Student: The target is a BON domain-containing protein from Streptomycetaceae: MADETGRLAGIVSRSDLLKPFLRRDSAIRDEIAHDVLVGTMRLAPDAISVSVAEGVVNLTGHVDERADIPVIVRLCRWVDGVVALHESINYTYDNLALDVEQPR

The starting nanobody, numbered sequentially along its chain, is: QVQLVESGGGLVQAGDSLRLACAASGITSSIIIMGWFRQAPGKEREYIARIFMFLPRSYYADSVKGRYTISRDNAKNTAYLQMNSLKPEDTANYYCAAVDLFPSSSSEDEFDYWGQGTQVTVSS

Here is the predicted structure of the unmutated complex.
Amino acid sequence: MADETGRLAGIVSRSDLLKPFLRRDSAIRDEIAHDVLVGTMRLAPDAISVSVAEGVVNLTGHVDERADIPVIVRLCRWVDGVVALHESINYTYDNLALDVEQPR
Amino acid sequence: QVQLVESGGGLVQAGDSLRLACAASGITSSIIIMGWFRQAPGKEREYIARIFMFLPRSYYADSVKGRYTISRDNAKNTAYLQMNSLKPEDTANYYCAAVDLFPSSSSEDEFDYWGQGTQVTVSS
Repeated sequence: MADETGRLAGIVSRSDLLKPFLRRDSAIRDEIAHDVLVGTMRLAPDAISVSVAEGVVNLTGHVDERADIPVIVRLCRWVDGVVALHESINYTYDNLALDVEQPR
Repeated sequence: QVQLVESGGGLVQAGDSLRLACAASGITSSIIIMGWFRQAPGKEREYIARIFMFLPRSYYADSVKGRYTISRDNAKNTAYLQMNSLKPEDTANYYCAAVDLFPSSSSEDEFDYWGQGTQVTVSS
């Protein structure tokens, strides 16, 4: 079946998105898992599951300290090829919490 | 607040090399990324390279891959851009930028701090 995709304008200039995103997705996943989660954050290798599809990262799992979550998210956002990030990470200790609400 | 100051720009000939430096000052302990952009007259600002300050990763735009190298010196809070095999097409104002781990603004997906730029001109 012929595809009417233009190879010489617009979409063709982004052709890297089609063929390398499967291989690039696995590289993104491996960089996050190895360099960010284990290397920088010192998490156990199975603490956070990382899936990547078309540059969209999904993080699920558990950390001890809630304050690690925004750090993880921020670092992962800046890994090359990440276009969006979603997380469903649970925590044991809430070290972001404000124990007492402040008056306004 | 963080200030970024670029240096090392100038006039060179095609084929030459040049090294840019970007020194960060102020409250710099939470800077996680330093990067370089360039803008030629009449063109949009172009991303060039970025480096993590705390993990061993650097990334390059395809237009400069193989010719430019980004590096860092954390003791000086400085990022460097080594530019080799320069071409007239590399003529631009080169801007340093940085990402804070905890930005005070709502722009979470963009660079938080920008330098004023340093001009690089490559003659044939």

Tutor: All structures and binding effects here are model predictions, not experimental findings.

Student: The first trial pairs L55I and Y59W in CDR2. What happens?

Tutor: They are expected to reduce affinity greatly. In the parent, Leu55 touches target Asp35, while Tyr59 hydrogen-bonds to target Glu31 and rests against Val79 and Asp80. The variant has no reliable pose, so neither mutation can be singled out.

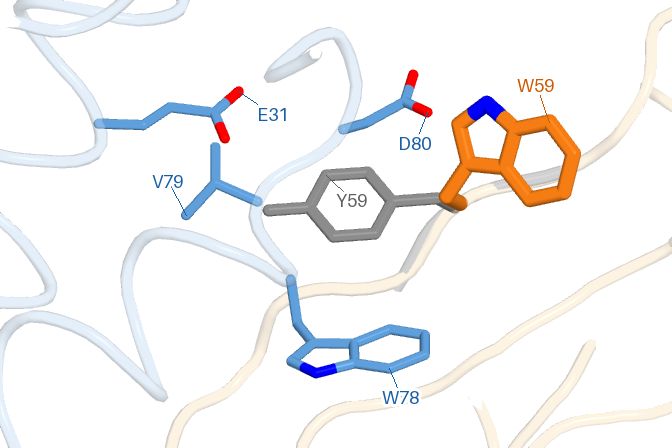
Y59W overlaid on the parent's pose, with the old side chain gray, the new one orange, and target Glu31, Val79 and Asp80 blue. Here and below, any dashes link polar atoms that lie close in one sampled model; the discussion ignores those that don't recur across predictions.

Student: What about F52L in CDR2 with V99W in CDR3?

Tutor: Expect much lower affinity. Both original side chains lie against target Trp78, and Phe52 also meets target Val79. Tryptophan might crowd that spot, but no dependable structure shows it.

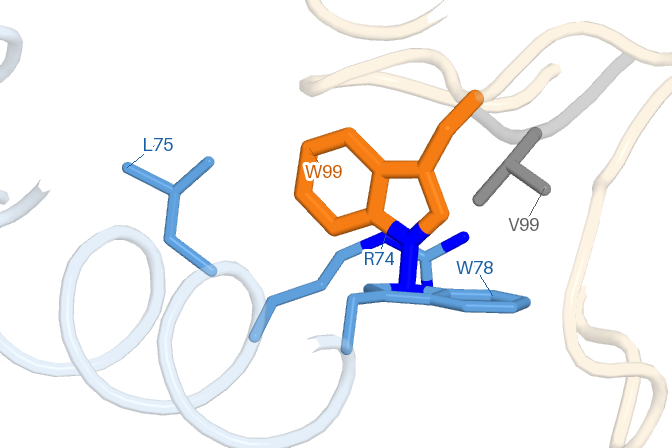
V99W beside target Arg74, Leu75 and Trp78.

Student: And R57A alone, in CDR2?

Tutor: This mutation is expected to reduce affinity sharply. Arg57 forms salt bridges with target Glu31 and Asp35. Alanine offers that acidic patch neither charge nor reach, which probably explains why the pose becomes uncertain.

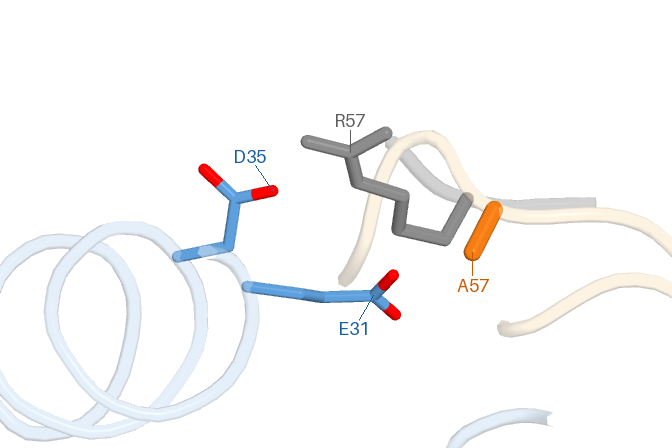
R57A beside target Glu31 and Asp35.

Student: How does L55N fare?

Tutor: Predicted affinity falls steeply, with no clear binding mode. Asparagine is small and polar, and may not replace leucine's packing against target Asp35.

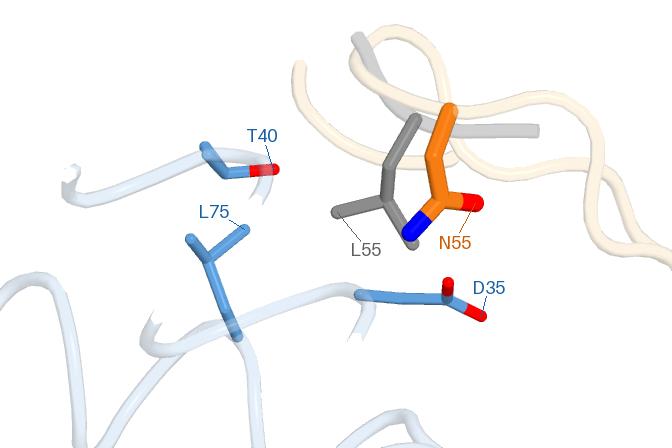
L55N on the parent's pose, near target Asp35, Thr40 and Leu75.

Student: Next come I32T, F52L and D100E, one in each CDR.

Tutor: Together they are expected to reduce affinity severely. The parent's Ile32 touches target Leu75, Phe52 meets target Trp78 and Val79, and Asp100's backbone hydrogen-bonds to target Arg74. Lost hydrophobic packing is plausible, but the variant cannot be placed reliably.

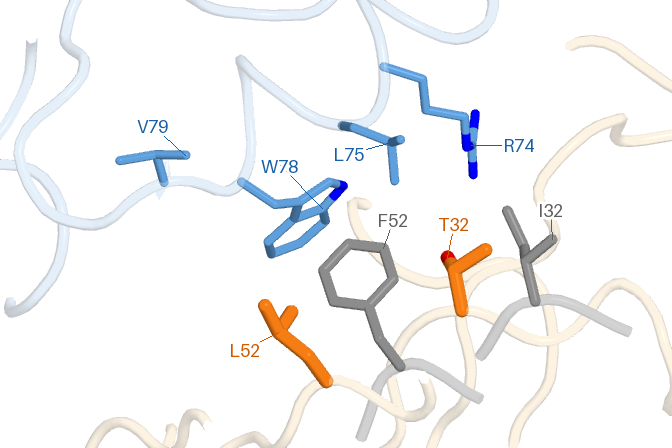
I32T and F52L near target Arg74, Leu75, Trp78 and Val79.

Student: What does E108Q do in CDR3?

Tutor: It is expected to reduce affinity. Glu108's backbone hydrogen-bonds to target Arg74, whereas Gln108 finds no lasting partner. The pose shifts, bringing binder Glu110 against target Trp78 but breaking binder Asp109's salt bridge with target Arg77. Negative charge may help position this loop near those arginines.

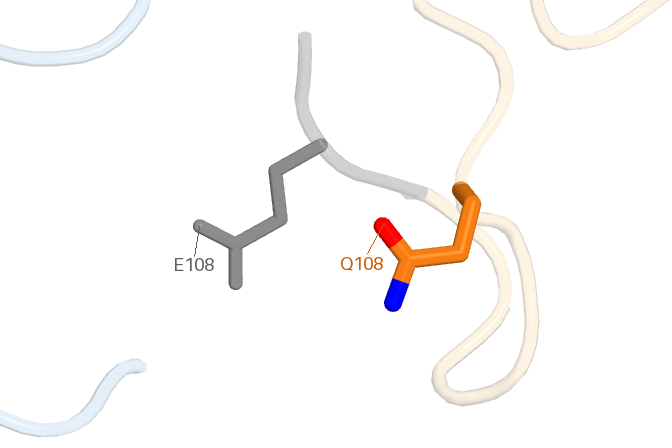
E108Q, with the parent overlaid on the new pose.

Student: And L55S with E108R?

Tutor: A large loss of affinity is predicted, without a trustworthy pose. Serine offers target Asp35 less packing surface than leucine, and arginine could repel target Arg74. The starting design is still the parent.

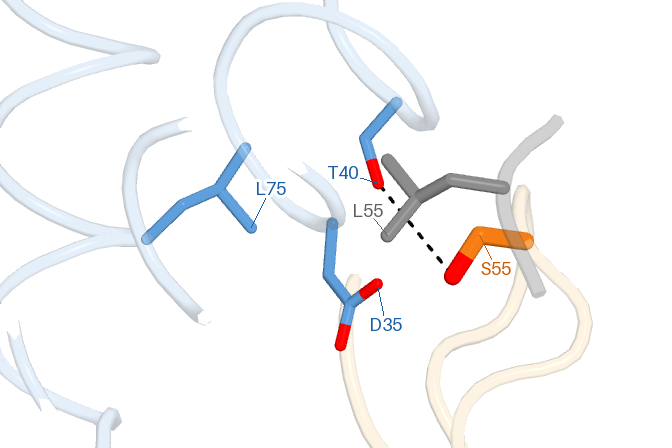
L55S near target Asp35, Thr40 and Leu75.

Student: What about L55Y?

Tutor: It is expected to enhance affinity, and becomes the parent. Where leucine touches target Asp35, tyrosine spans Glu31, Asp35 and Val36 and hydrogen-bonds to Glu31. A long ring with a polar tip seems to suit this patch. Elsewhere, binder Glu44, Arg45 and Phe54 gain contacts with target Gly10, Ile11 and Thr40, respectively, although binder Arg50 loses its hydrogen bond to target Trp78's backbone.

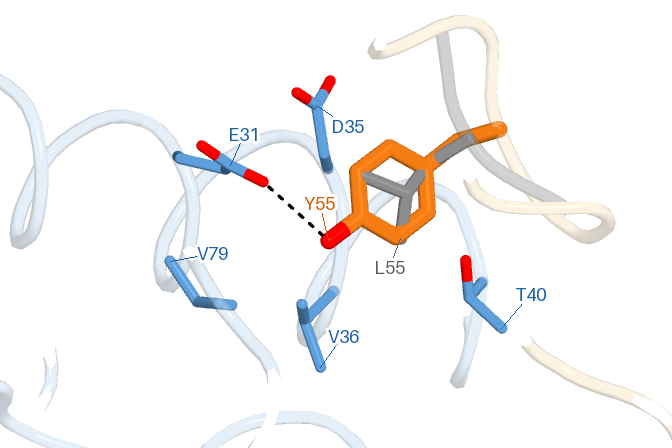
L55Y near target Glu31, Asp35 and Val36, with the earlier binder overlaid on the new pose.

Student: Next is I33V in CDR1, with S107V and E110Q in CDR3.

Tutor: Predicted affinity is essentially unchanged, so the parent stays. Val33 only grazes target Trp78, which isoleucine packs against, and positions 107 and 110 make little or no contact either way. Binder Arg50 regains its hydrogen bond, while framework contacts with target Ala9 and Ile11 are lost.

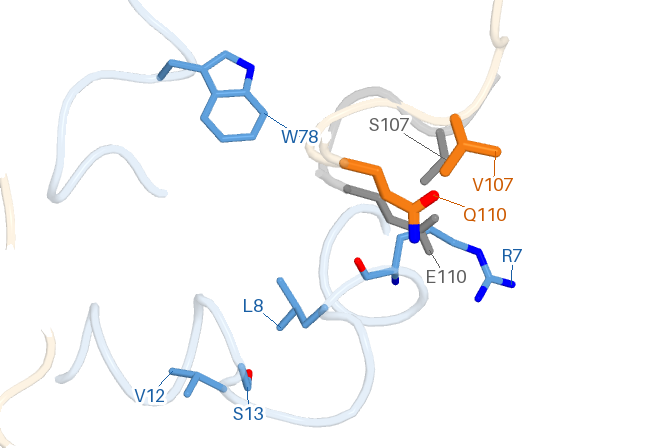
E110Q and S107V with target Val12, Ser13 and Trp78.

Student: How about I32G, R57Y and Y59E?

Tutor: These are expected to reduce affinity drastically, and the pose is unresolved. Glycine removes the side chain touching target Leu75 and Trp78, and tyrosine cannot reproduce Arg57's salt bridges. Glutamate at 59 would also bring negative charge near target Glu31 and Asp80, Tyr59's partners.

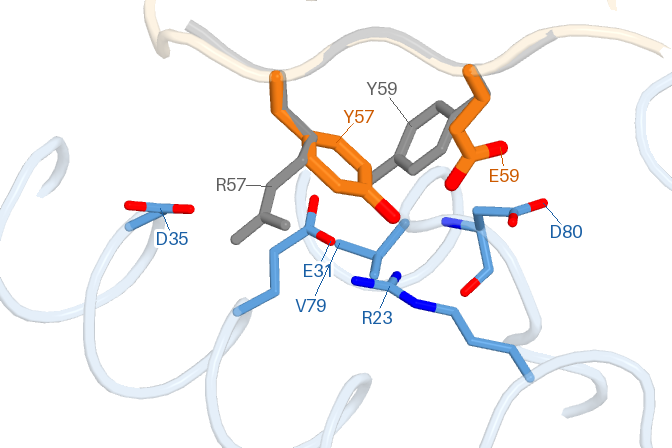
R57Y and Y59E on the parent's pose, near target Glu31, Asp35 and Asp80.

Student: And I33V, Y59V and D109W, across the three CDRs?

Tutor: The combination is expected to enhance affinity, and all three carry forward. Val33 keeps contact with target Trp78, while Val59 still touches target Asp80 but gives up the Glu31 hydrogen bond. Position 109 trades salt bridges with target Arg14 and Arg77 for packing against Val83 and a hydrogen bond to Arg77's backbone. As the pose shifts, binder Arg50 and Glu108 gain contacts with target Trp78, and some framework contacts go. No single mutation can take the credit.

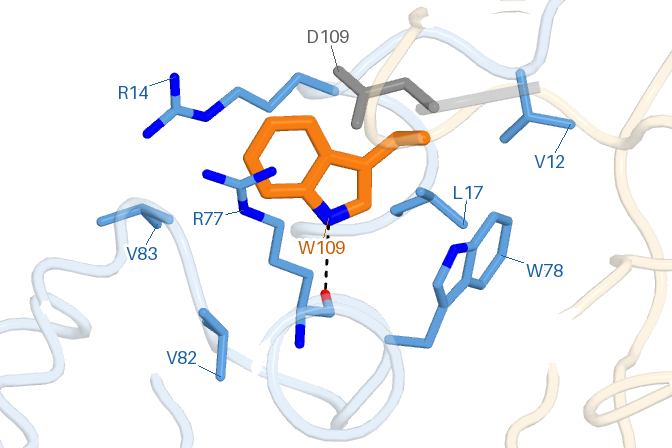
D109W near target Arg14, Arg77, Trp78 and Val83.

Student: What follows from Y55R with E110D?

Tutor: Expected affinity drops markedly. Arg55 makes a salt bridge with target Glu31 but loses tyrosine's broad packing. Asp110 settles against target Ile11, which glutamate only brushes, and binder Trp109 loses its hydrogen bond to target Arg77. Matching charge may be a poor substitute for the ring's fit.

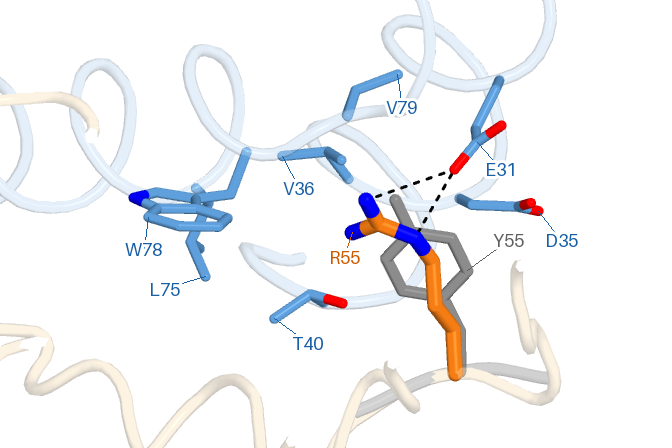
Y55R near target Glu31, Asp35 and Val36.

Student: What about V99D, L101Y and Y113L, all in CDR3?

Tutor: They are expected to reduce affinity. Asp99 keeps valine's contact with target Trp78, adding a hydrogen bond there and a salt bridge to Arg74. But Tyr101 touches only target Val71, whereas leucine also covers Arg74 and Leu75. Position 113 has no stable contact either way. The pose moves and binder Phe102 and Glu108 lose contacts, perhaps outweighing the polar gains.

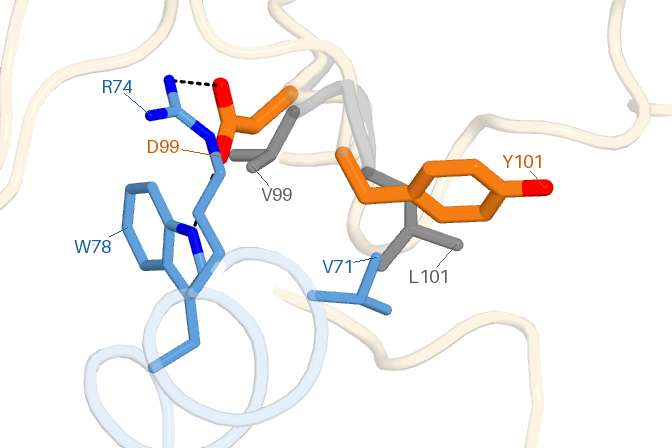
L101Y and V99D near target Val71, Arg74 and Trp78, with the parent overlaid on the new pose.

Student: And F52G with S107V?

Tutor: This pair is expected to enhance affinity, giving a new parent. Glycine gives up Phe52's packing against target Trp78 and Val79, and Val107 loses serine's faint touch on target Arg74. Binder Trp109 now reaches target Trp78, while binder Glu108 loses its backbone hydrogen bonds to the target. These contacts do not readily explain the gain, though removing the ring might let neighbouring residues settle better.

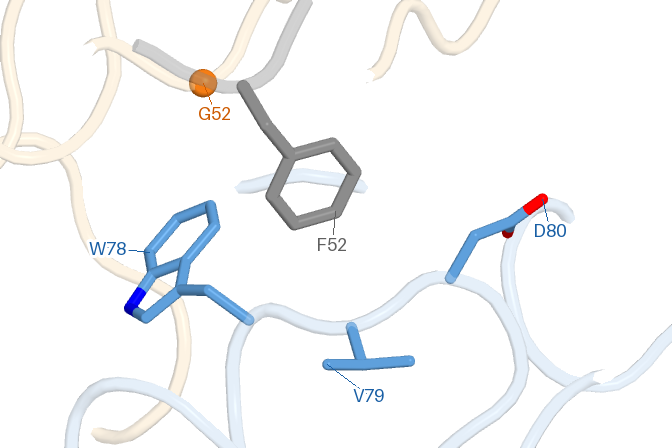
F52G beside target Trp78, Val79 and Asp80.

Student: How do W109D and F111Y fare in CDR3?

Tutor: Affinity is expected to stay about level, so the parent is kept. Trp109 touches target Arg7, Leu17, Arg77, Trp78 and Val83, while Asp109 holds none of them. Tyr111 keeps phenylalanine's contact with target Trp78 but not Val12. The pose shifts, and the contacts leave it unclear why these losses cost so little.

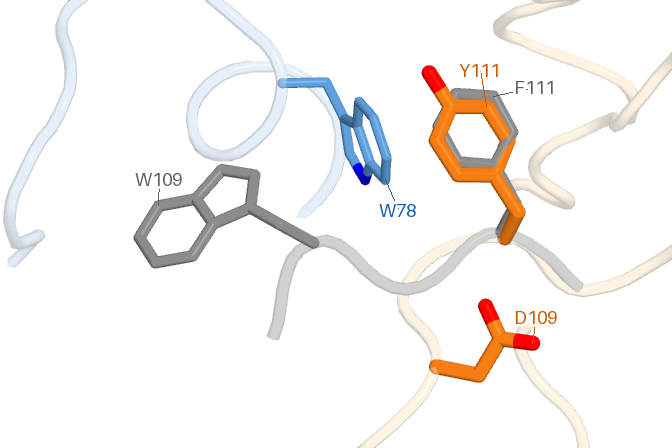
W109D and F111Y with target Trp78, the parent overlaid on the new pose.

Student: And V99N, L101H and E110D, in the same loop?

Tutor: Much weaker binding is predicted, with no convincing pose. The parent's Val99 touches target Trp78, Leu101 covers target Val71, Arg74 and Leu75, and Glu110 meets target Ile11. Polar replacements at 99 and 101 probably suit that largely hydrophobic surface poorly.

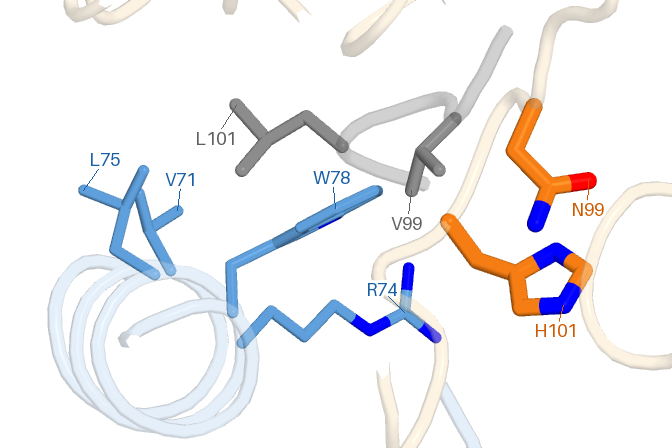
L101H and V99N near target Val71, Arg74, Leu75 and Trp78.

Student: Which design comes out best overall?

Tutor: The one carrying I33V, F52G, L55Y, Y59V, S107V and D109W. Its interface is confidently modelled, and its predicted affinity is far above the starting design's: QVQLVESGGGLVQAGDSLRLACAASGITSSIIVMGWFRQAPGKEREYIARIGMFYPRSVYADSVKGRYTISRDNAKNTAYLQMNSLKPEDTANYYCAAVDLFPSSSVEWEFDYWGQGTQVTVSS

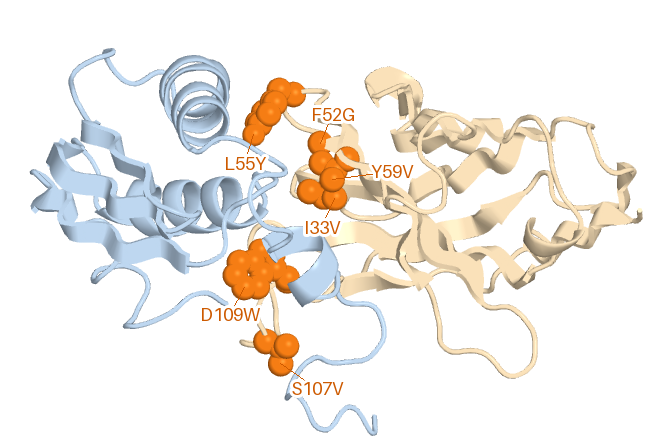
The final complex, with the target pale blue, the binder pale orange and the changed side chains as orange spheres.

Student: So what does this target want from a binder?

Tutor: The predictions favor hydrophobic cover for the target helix bearing Val71, Leu75 and Trp78, supplied by binder Ile32, Val33, Val99, Leu101, Phe102 and Phe111. Alongside it, binder Asp112 and Glu108 pair with target Arg74 and Arg77. At target Glu31 and Asp35, they favor tyrosine at binder position 55 and arginine at 57, both supported by single mutations.

Gly52, Val59 and Trp109 in the binder are favored only within combinations, and Trp109 appears replaceable despite its broad contacts. The predictions argue against small polar residues or arginine at 55, against removing the charge at 57 or 108, and, less certainly, against polar replacements at 32, 99 and 101.